# Mutating a minibinder against FliJ

Our target is the flagellar protein FliJ, from an unclassified member of the Armatimonadota.

Target sequence: MAKFKFRLETVRKVRDRAREDAKREYLEAIARRVQAEAERDEIQKRLAAIASFPARDITDRFSQDAMILRLTDDVSSQETVISILLIEEDEARRAYLQARQDAEAIERLREKRHAEWLAEEDRLENLALDEWATQRRWA

Starting minibinder: SERRRRALKRIQKRLVEVLKTRPPDDEVTDLGADALFGIGDVLSDDKRALRERFIDDLEDWIEEIEDDPDAADIVELFRQLIEALR

Modelled complex:
Amino acid sequence: MAKFKFRLETVRKVRDRAREDAKREYLEAIARRVQAEAERDEIQKRLAAIASFPARDITDRFSQDAMILRLTDDVSSQETVISILLIEEDEARRAYLQARQDAEAIERLREKRHAEWLAEEDRLENLALDEWATQRRWA
Amino acid sequence: SERRRRALKRIQKRLVEVLKTRPPDDEVTDLGADALFGIGDVLSDDKRALRERFIDDLEDWIEEIEDDPDAADIVELFRQLIEALR
């Protein structure tokens, strides 16, 4: 039995690898954003805890106010990081969808070529059977 | 709702963790990524019509993979998603 050979097999393999790599990058982008949100949430918990605890004296109040200002700044910085990570996540999502579409397109082409090859194999087999039957008739 | 939002974020974190343990060429991971798209869409714009379409998709995806014993944790996460979306 002759073996089906797809002329774009190297392209198919490259696109499969690109899809796998893009999928990994997308999952990692989500993980980075989730971690940054967890860090922001932890800072906000510390800020809420400080805000709920009354200062004992003026020195304690100065320290508390300084901490509130610093943690407020840290939340703002972390929100900037989250915004950047959301952009990167959206870019990775789009890259994965594109890589998946590219890999699917070449796979559909491979399937089409395989079906065409099978149909031609059937045609050739039928021609051989007809030729054999014709030769027997005259023998 | 803040209850739904919290549940979706918990499931999102778990789903990413589970999907990272699977082979990169795995069909189940592709469905997991589609679920992550849906979670992100609902977190951005929590509309009933969007949630209902996502539930329908999740039910179809569960039927595709529920017979795979290695996907049991992902099937469970999809079921938790359906409950959170209702």
């Amino acid at each position: 039995m002759a073996k089906f050979k797809f002329r774009l097999e190297t392209v198919r393999k490259v696109r499969d690898r690109a899809r796998e790599d893009a999928k990994r990058e997308y999952l990692e982008a989500i993980a980075r954003r989730v971690q940054a949100e967890a860090e922001r949430d932890e800072i906000q918990k510390r800020l809420a805890a400080i805000a709920s605890f009354p200062a004992r004296d003026i020195t304690d109040r100065f320290s508390q106010d300084a901490m509130i200002l610093r943690l407020t700044d840290d939340v703002s910085s972390q929100e900037t990081v989250i915004s950047i990570l959301l952009i990167e996540e959206d870019e990775a999502r789009r890259a994965y969808l594109q890589a998946r579409q590219d890999a699917e397109a070449i796979e559909r082409l491979r399937e089409k070529r395989h079906a065409e090859w099978l149909a031609e194999e059937d045609r050739l087999e039928n021609l051989a059977l007809d030729e054999w039957a014709t030769q027997r008739r005259w023998a | 709702s803040e209850r739904r939002r919290r549940a979706l974020k918990r499931i999102q974190k778990r789903l990413v963790e589970v999907l990272k343990t699977r082979p990169p060429d795995d069909e189940v991971t592709d469905l997991g990524a589609d679920a992550l798209f849906g979670i992100g869409d609902v977190l951005s714009d929590d509309k009933r019509a969007l949630r209902e379409r996502f539930i329908d998709d999740l039910e179809d995806w569960i039927e595709e993979i529920e017979d795979d014993p290695d996907a049991a944790d992902i099937v469970e996460l999809f079921r938790q998603l359906i409950e959170a979306l209702r």

Every structure and every change in binding here comes from computation, with nothing measured.

## Gln12Ala

We begin with Gln12Ala, which scores far below the starting design, our baseline. In the binder's first helix, Gln12 rests against the target's Ile30 and hydrogen-bonds to its Arg33. Alanine is too short and has no polar group, which may explain why the mutant finds no reliable binding mode.

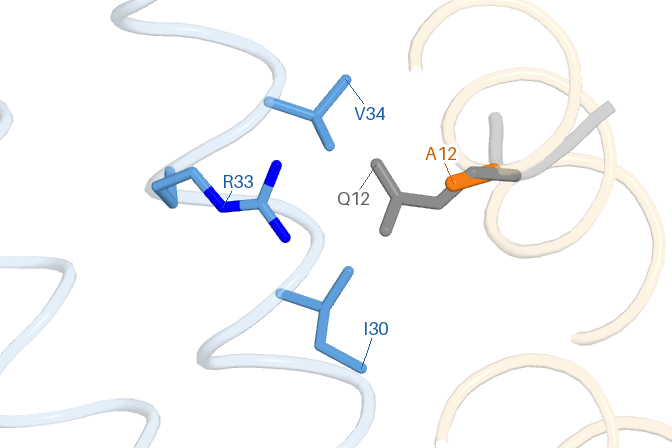
Gln12Ala near Ile30, Arg33 and Val34, with the old side chain gray, the new one orange and target residues blue. Throughout, dashed lines are the polar contacts of just the one model drawn; the text follows the consensus of the predictions, so the two can differ.

## Phe37Tyr/Asp41Glu

In the second helix, Phe37Tyr/Asp41Glu is strongly disfavored by the calculation. Phe37 lies among the target's Tyr26, Arg93, Tyr96 and Leu97, while Asp41 forms a salt bridge with that same arginine. The mutant's placement is uncertain, so we cannot tell whether the added hydroxyl or the longer acid is responsible.

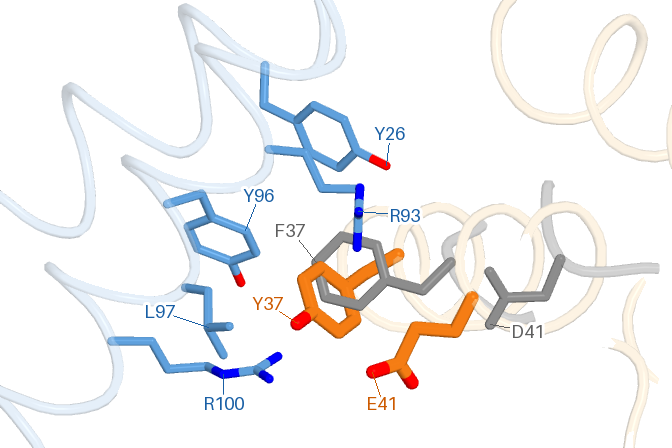
Phe37Tyr/Asp41Glu beside the target's Tyr26, Arg93, Tyr96 and Leu97.

## Phe37Arg/Asp41Arg

With Phe37Arg/Asp41Arg, predicted affinity falls sharply. Again we get no dependable complex. We have replaced a hydrophobic ring and an acid with two positive charges, both of which the target's Arg93 would plausibly repel.

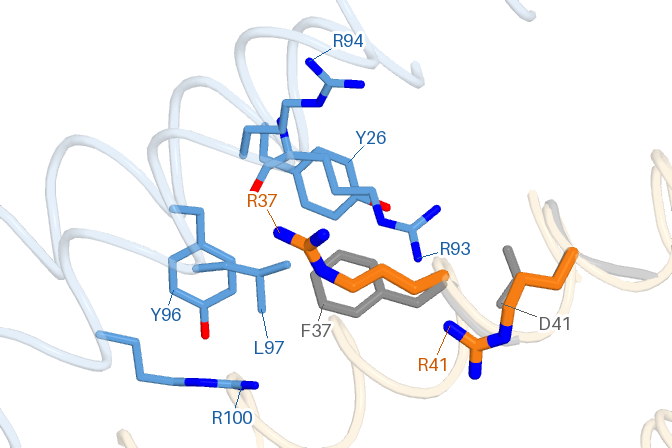
Phe37Arg/Asp41Arg laid onto the baseline pose, near the target's Tyr26, Arg93 and Tyr96.

## Ala33Val

Ala33Val is predicted to bind better. This alanine in the second helix touches only the target's Tyr96, whereas valine also reaches Lys23 and Tyr26. Two extra methyl groups seem to fill spare room, outweighing the contacts that the binder's loop residues Pro24 and Asp25 give up. This mutant becomes the baseline.

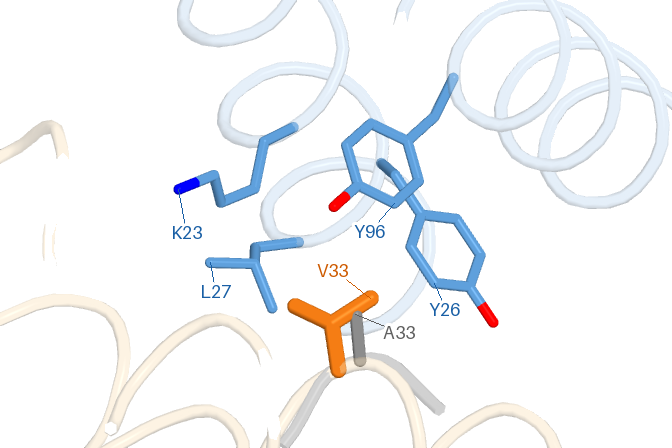
Ala33Val among the target's Lys23, Tyr26, Leu27 and Tyr96.

## Leu19Ile/Lys20Glu

Back in the first helix, Leu19Ile/Lys20Glu is expected to hurt. Both original residues lean on the target's Leu27. Isoleucine still does, but glutamate only grazes it. Perhaps lysine's long hydrocarbon stem is useful here, though the two mutations cannot be separated.

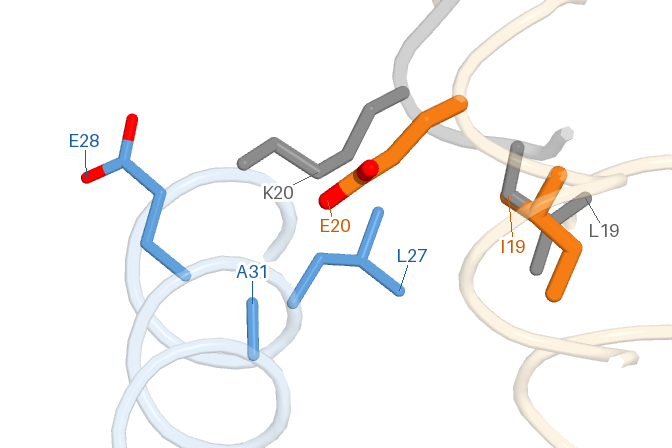
Leu19Ile/Lys20Glu near the target's Leu27, Glu28 and Ala31.

## Leu19Lys/Phe37Leu

Leu19Lys/Phe37Leu scores far below the baseline, and the model cannot place it with confidence. One mutation brings a charge to the target's hydrophobic Leu27, and the other removes the ring beside its Tyr26 and Tyr96. Either could weaken the packing.

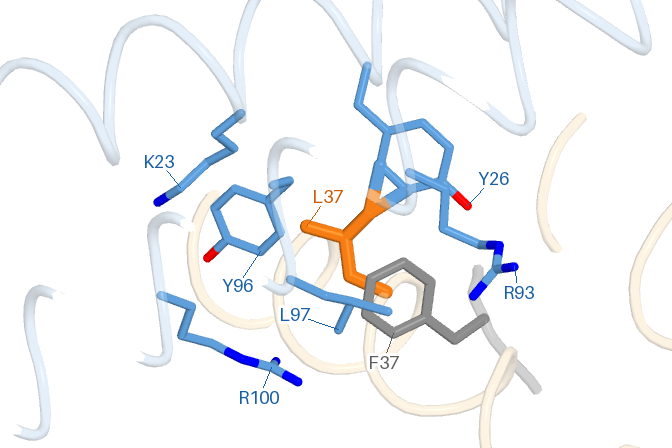
Phe37Leu with the target's Tyr26, Arg93, Tyr96 and Leu97.

## Lys20Ala/Phe37Met

Lys20Ala/Phe37Met leaves predicted affinity about where it was. Methionine keeps all four of phenylalanine's partners and adds a backbone hydrogen bond with the target's Arg93. Meanwhile, position 20 loses touch with the target's Leu27, as does the binder's Leu19. Gains and losses may cancel, and we keep the baseline.

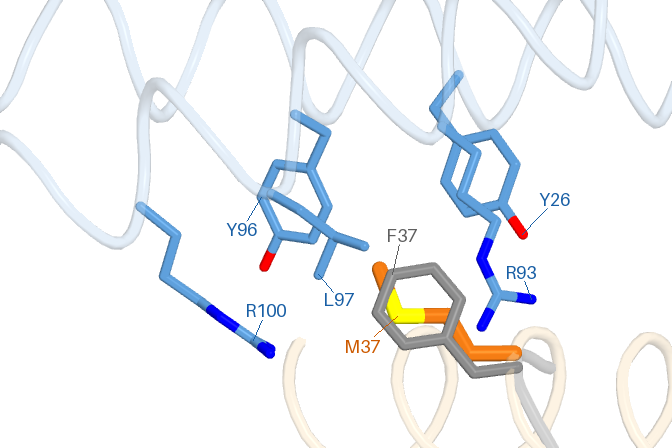
Phe37Met amid the target's Tyr26, Arg93, Tyr96 and Leu97.

## Gln12Lys

The calculation strongly disfavors Gln12Lys, and offers no trustworthy pose. Lysine has length, but it cannot accept a hydrogen bond from the target's Arg33, and it brings a like charge. Taken with the alanine result, this suggests that glutamine's neutral amide matters.

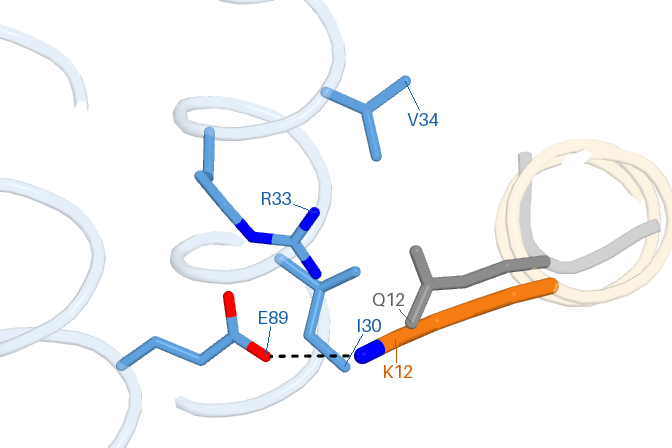
Gln12Lys near the target's Ile30, Arg33 and Val34.

## Lys9Glu

Predicted affinity falls with Lys9Glu. In the first helix, Lys9 sits close to the target's positive Arg33 and Arg40, but forms a salt bridge with its Glu37. Glutamate makes no lasting contact with any of them. Apparently the bridge is worth more than relief from the repulsion.

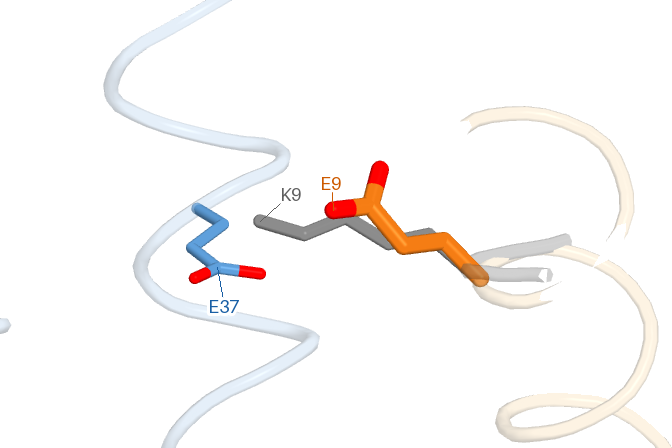
Lys9Glu opposite the target's Glu37.

## Leu19Val/Leu36Arg

Leu19Val/Leu36Arg is predicted to bind much worse. The two leucines, one from each contacting helix, cover the target's Leu27 and Ile30 respectively. Shortening one and charging the other probably spoils this hydrophobic patch, but the mutant's position is too uncertain to show how.

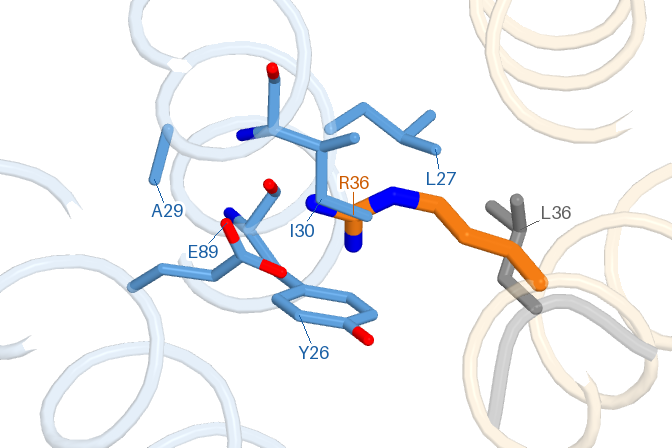
Leu36Arg laid onto the baseline pose, near the target's Tyr26, Leu27 and Ile30.

## Asp30Glu/Phe37Val

Asp30Glu/Phe37Val is expected to hurt considerably. In the second helix, glutamate preserves aspartate's salt bridges with the target's Arg19 and Lys23, but approaches its negative Glu20. Valine holds on to the target's Tyr96 and Leu97 and loses Tyr26 and Arg93. The binder's Leu19 and Lys20 also leave Leu27. Both repulsion and thinner packing could contribute.

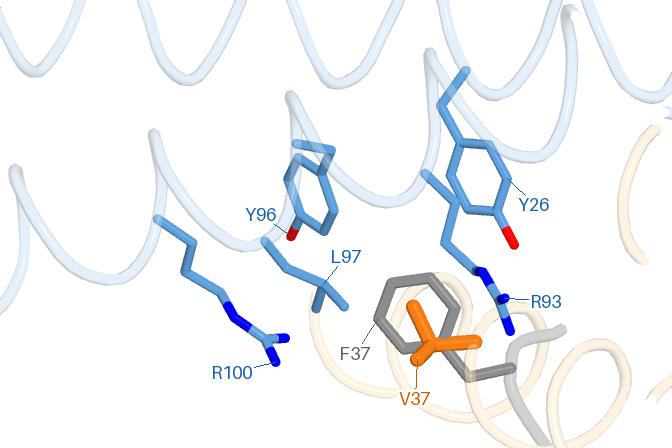
Phe37Val facing the target's Tyr26, Arg93, Tyr96 and Leu97.

## Leu36Val

Leu36Val scores far below the baseline. Valine contacts the target's Tyr26 in place of Ile30, and farther away the binder's Lys9 loses its salt bridge and Lys20 its packing. Notice that the side chain is still hydrophobic, so leucine's reach and shape seem to be what counts.

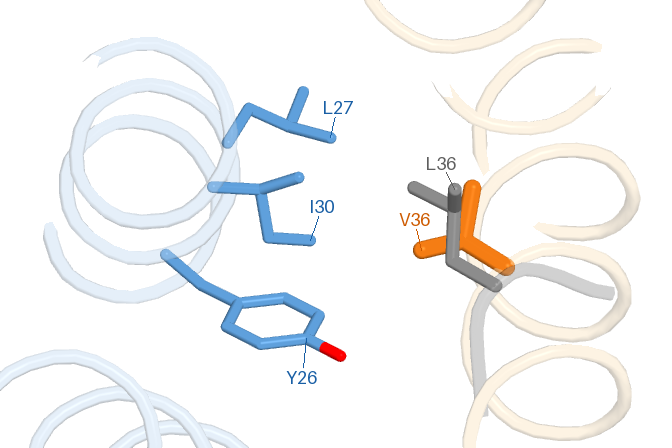
Leu36Val beside the target's Tyr26, Leu27 and Ile30.

## Asp30Tyr/Asp34His

With Asp30Tyr/Asp34His, predicted affinity drops steeply. Asp30 pairs with the target's Arg19 and Lys23, and Asp34, one turn along, with its Arg100. Now tyrosine lies against Arg100 and histidine hardly reaches it. The rings appear to be poor substitutes for the lost salt bridges.

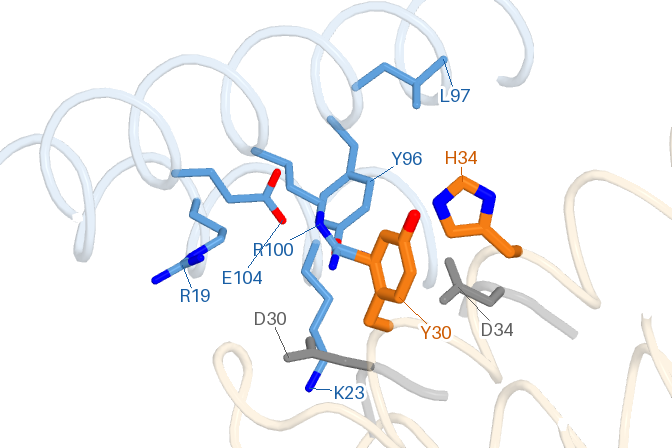
Asp30Tyr/Asp34His near the target's Arg19, Lys23 and Arg100.

## Lys20Leu/Phe37Met

Lys20Leu/Phe37Met is favored by the calculation. Leucine keeps the contact with the target's Leu27, and adds packing and a backbone hydrogen bond with its Arg24. Methionine behaves as before, and the binder's Val33 now reaches Leu27 too.

Recall that Lys20Ala/Phe37Met merely tied this same baseline. The two mutants differ only at position 20, so leucine is favored over alanine, presumably for its larger hydrophobic surface. What methionine does alone remains unknown. We carry both mutations forward in the new baseline.

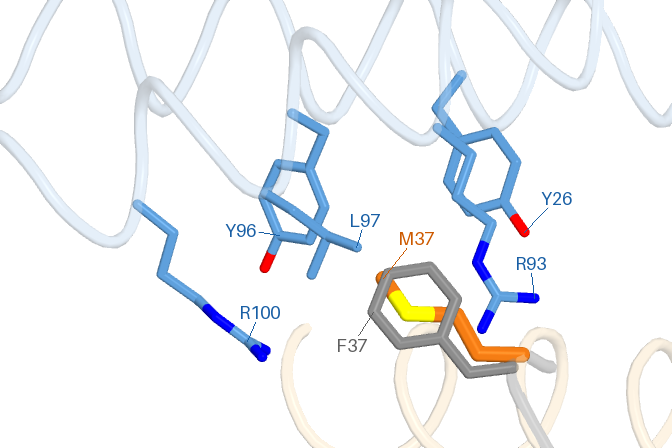
Phe37Met surrounded by the target's Tyr26, Arg93, Tyr96 and Leu97.

## Leu31Ala/Asp73Glu

Leu31Ala/Asp73Glu scores level with the baseline, which stays. These positions, in the second and fourth helices, have no persistent contact with the target before or after. The small shifts elsewhere seem to matter little.

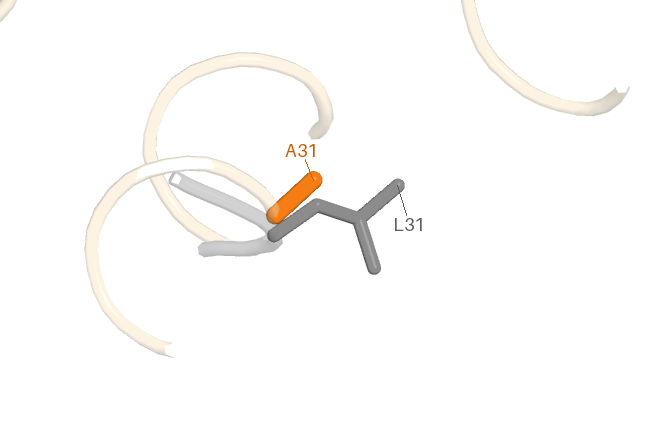
Leu31Ala, with no target residue close enough to draw.

## Leu19Trp/Met37Leu

Leu19Trp/Met37Leu is predicted to bind far worse. Tryptophan still meets the target's Leu27, but the binder's Val16 and Leu20 no longer do. Leucine at 37 retains the target's Tyr26 and Arg93, losing Tyr96, Leu97 and the backbone hydrogen bond. The bulky ring may displace its neighbors, or the branched leucine may fit poorly, or both.

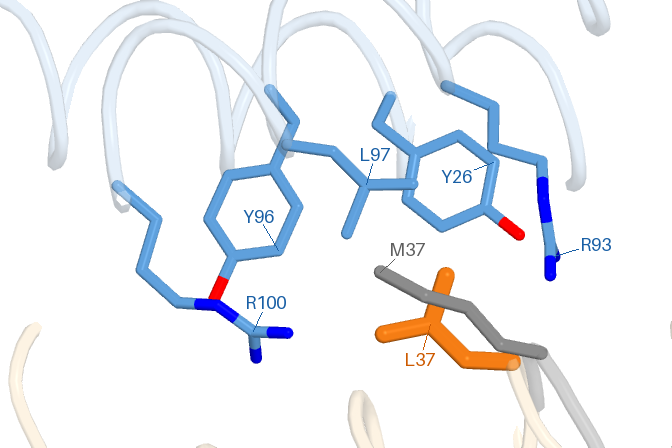
Met37Leu near the target's Tyr26, Arg93, Tyr96 and Leu97.

## Gln12Ala/Val33Ala

The calculation disfavors Gln12Ala/Val33Ala. Position 12 loses its hydrogen bond to the target's Arg33, and position 33 withdraws from its Lys23, Tyr26 and Leu27, keeping only Tyr96. The binder's Lys9 also loses its salt bridge. This agrees with the single mutants, in which alanine was the poorer choice at each position.

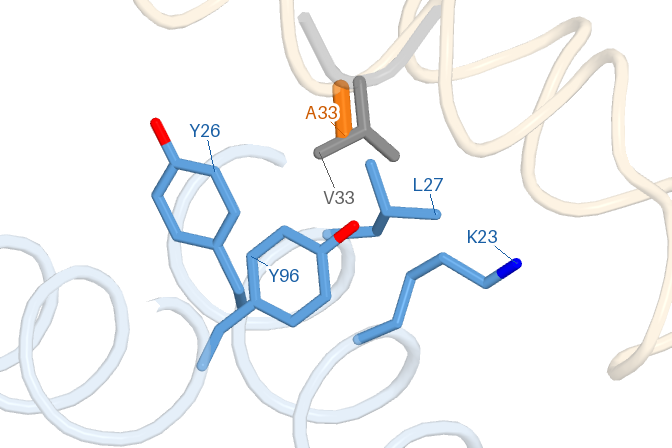
Val33Ala by the target's Lys23, Tyr26, Leu27 and Tyr96.

## Leu20Thr

Leu20Thr is expected to hurt. Threonine still touches the target's Leu27 but gives up both interactions with its Arg24, and the binder's Val16 slips off Leu27. A short, polar side chain probably covers too little of this surface.

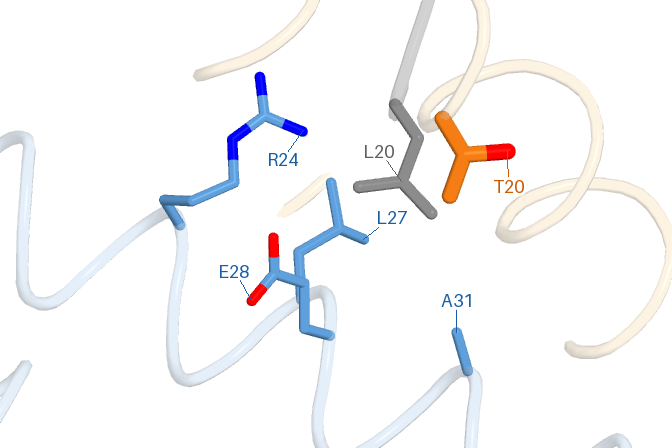
Leu20Thr near the target's Arg24, Leu27 and Ala31.

## Leu85Ala

Leu85Ala makes no appreciable difference to predicted affinity, and we do not adopt it. Neither side chain, near the end of the fourth helix, stays in contact with the target.

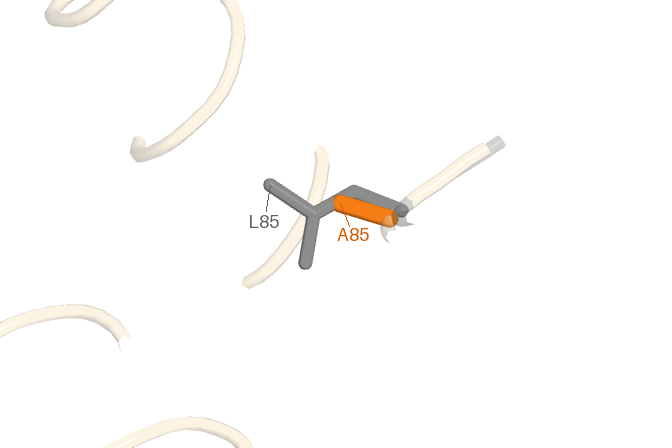
Leu85Ala, with no target residue within drawing range.

## What FliJ asks of a binder

Our best design is Lys20Leu/Ala33Val/Phe37Met. It scores far above the start, and its interface is modelled with confidence.

Final sequence: SERRRRALKRIQKRLVEVLLTRPPDDEVTDLGVDALMGIGDVLSDDKRALRERFIDDLEDWIEEIEDDPDAADIVELFRQLIEALR

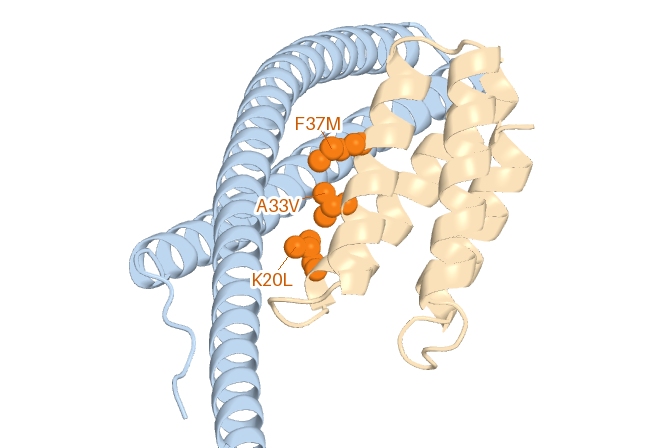
The final complex, with the target pale blue, the binder pale orange and the mutated side chains as orange spheres.

The predictions favor a hydrophobic center, supplied by the binder's first two helices. Val16, Leu19 and Leu20 gather around the target's Leu27, and Leu36 covers its Ile30. Valine is preferred to alanine at binder position 33, where it spans the target's Lys23, Tyr26, Leu27 and Tyr96. Position 37 suits methionine or phenylalanine, both of which reach the target's Tyr26, Arg93, Tyr96 and Leu97, although every substitution there came with a second mutation.

Around that center, they favor matched polar partners. The binder's Gln12 offers a neutral amide to the target's Arg33, and its Lys9 a positive charge to Glu37. Its Asp30, Asp34 and Asp41 face the target's Arg19 and Lys23, Arg100, and Arg93 respectively, though these acids too were changed only in double mutants.

The calculations argue against shortening the side chains at binder positions 12, 20, 33 and 36, making position 12 positive, or reversing the charge at 9. More tentatively, they discourage new charges in the hydrophobic center and the removal of the acids around it. The mutations tried away from the interface leave predicted binding essentially unchanged.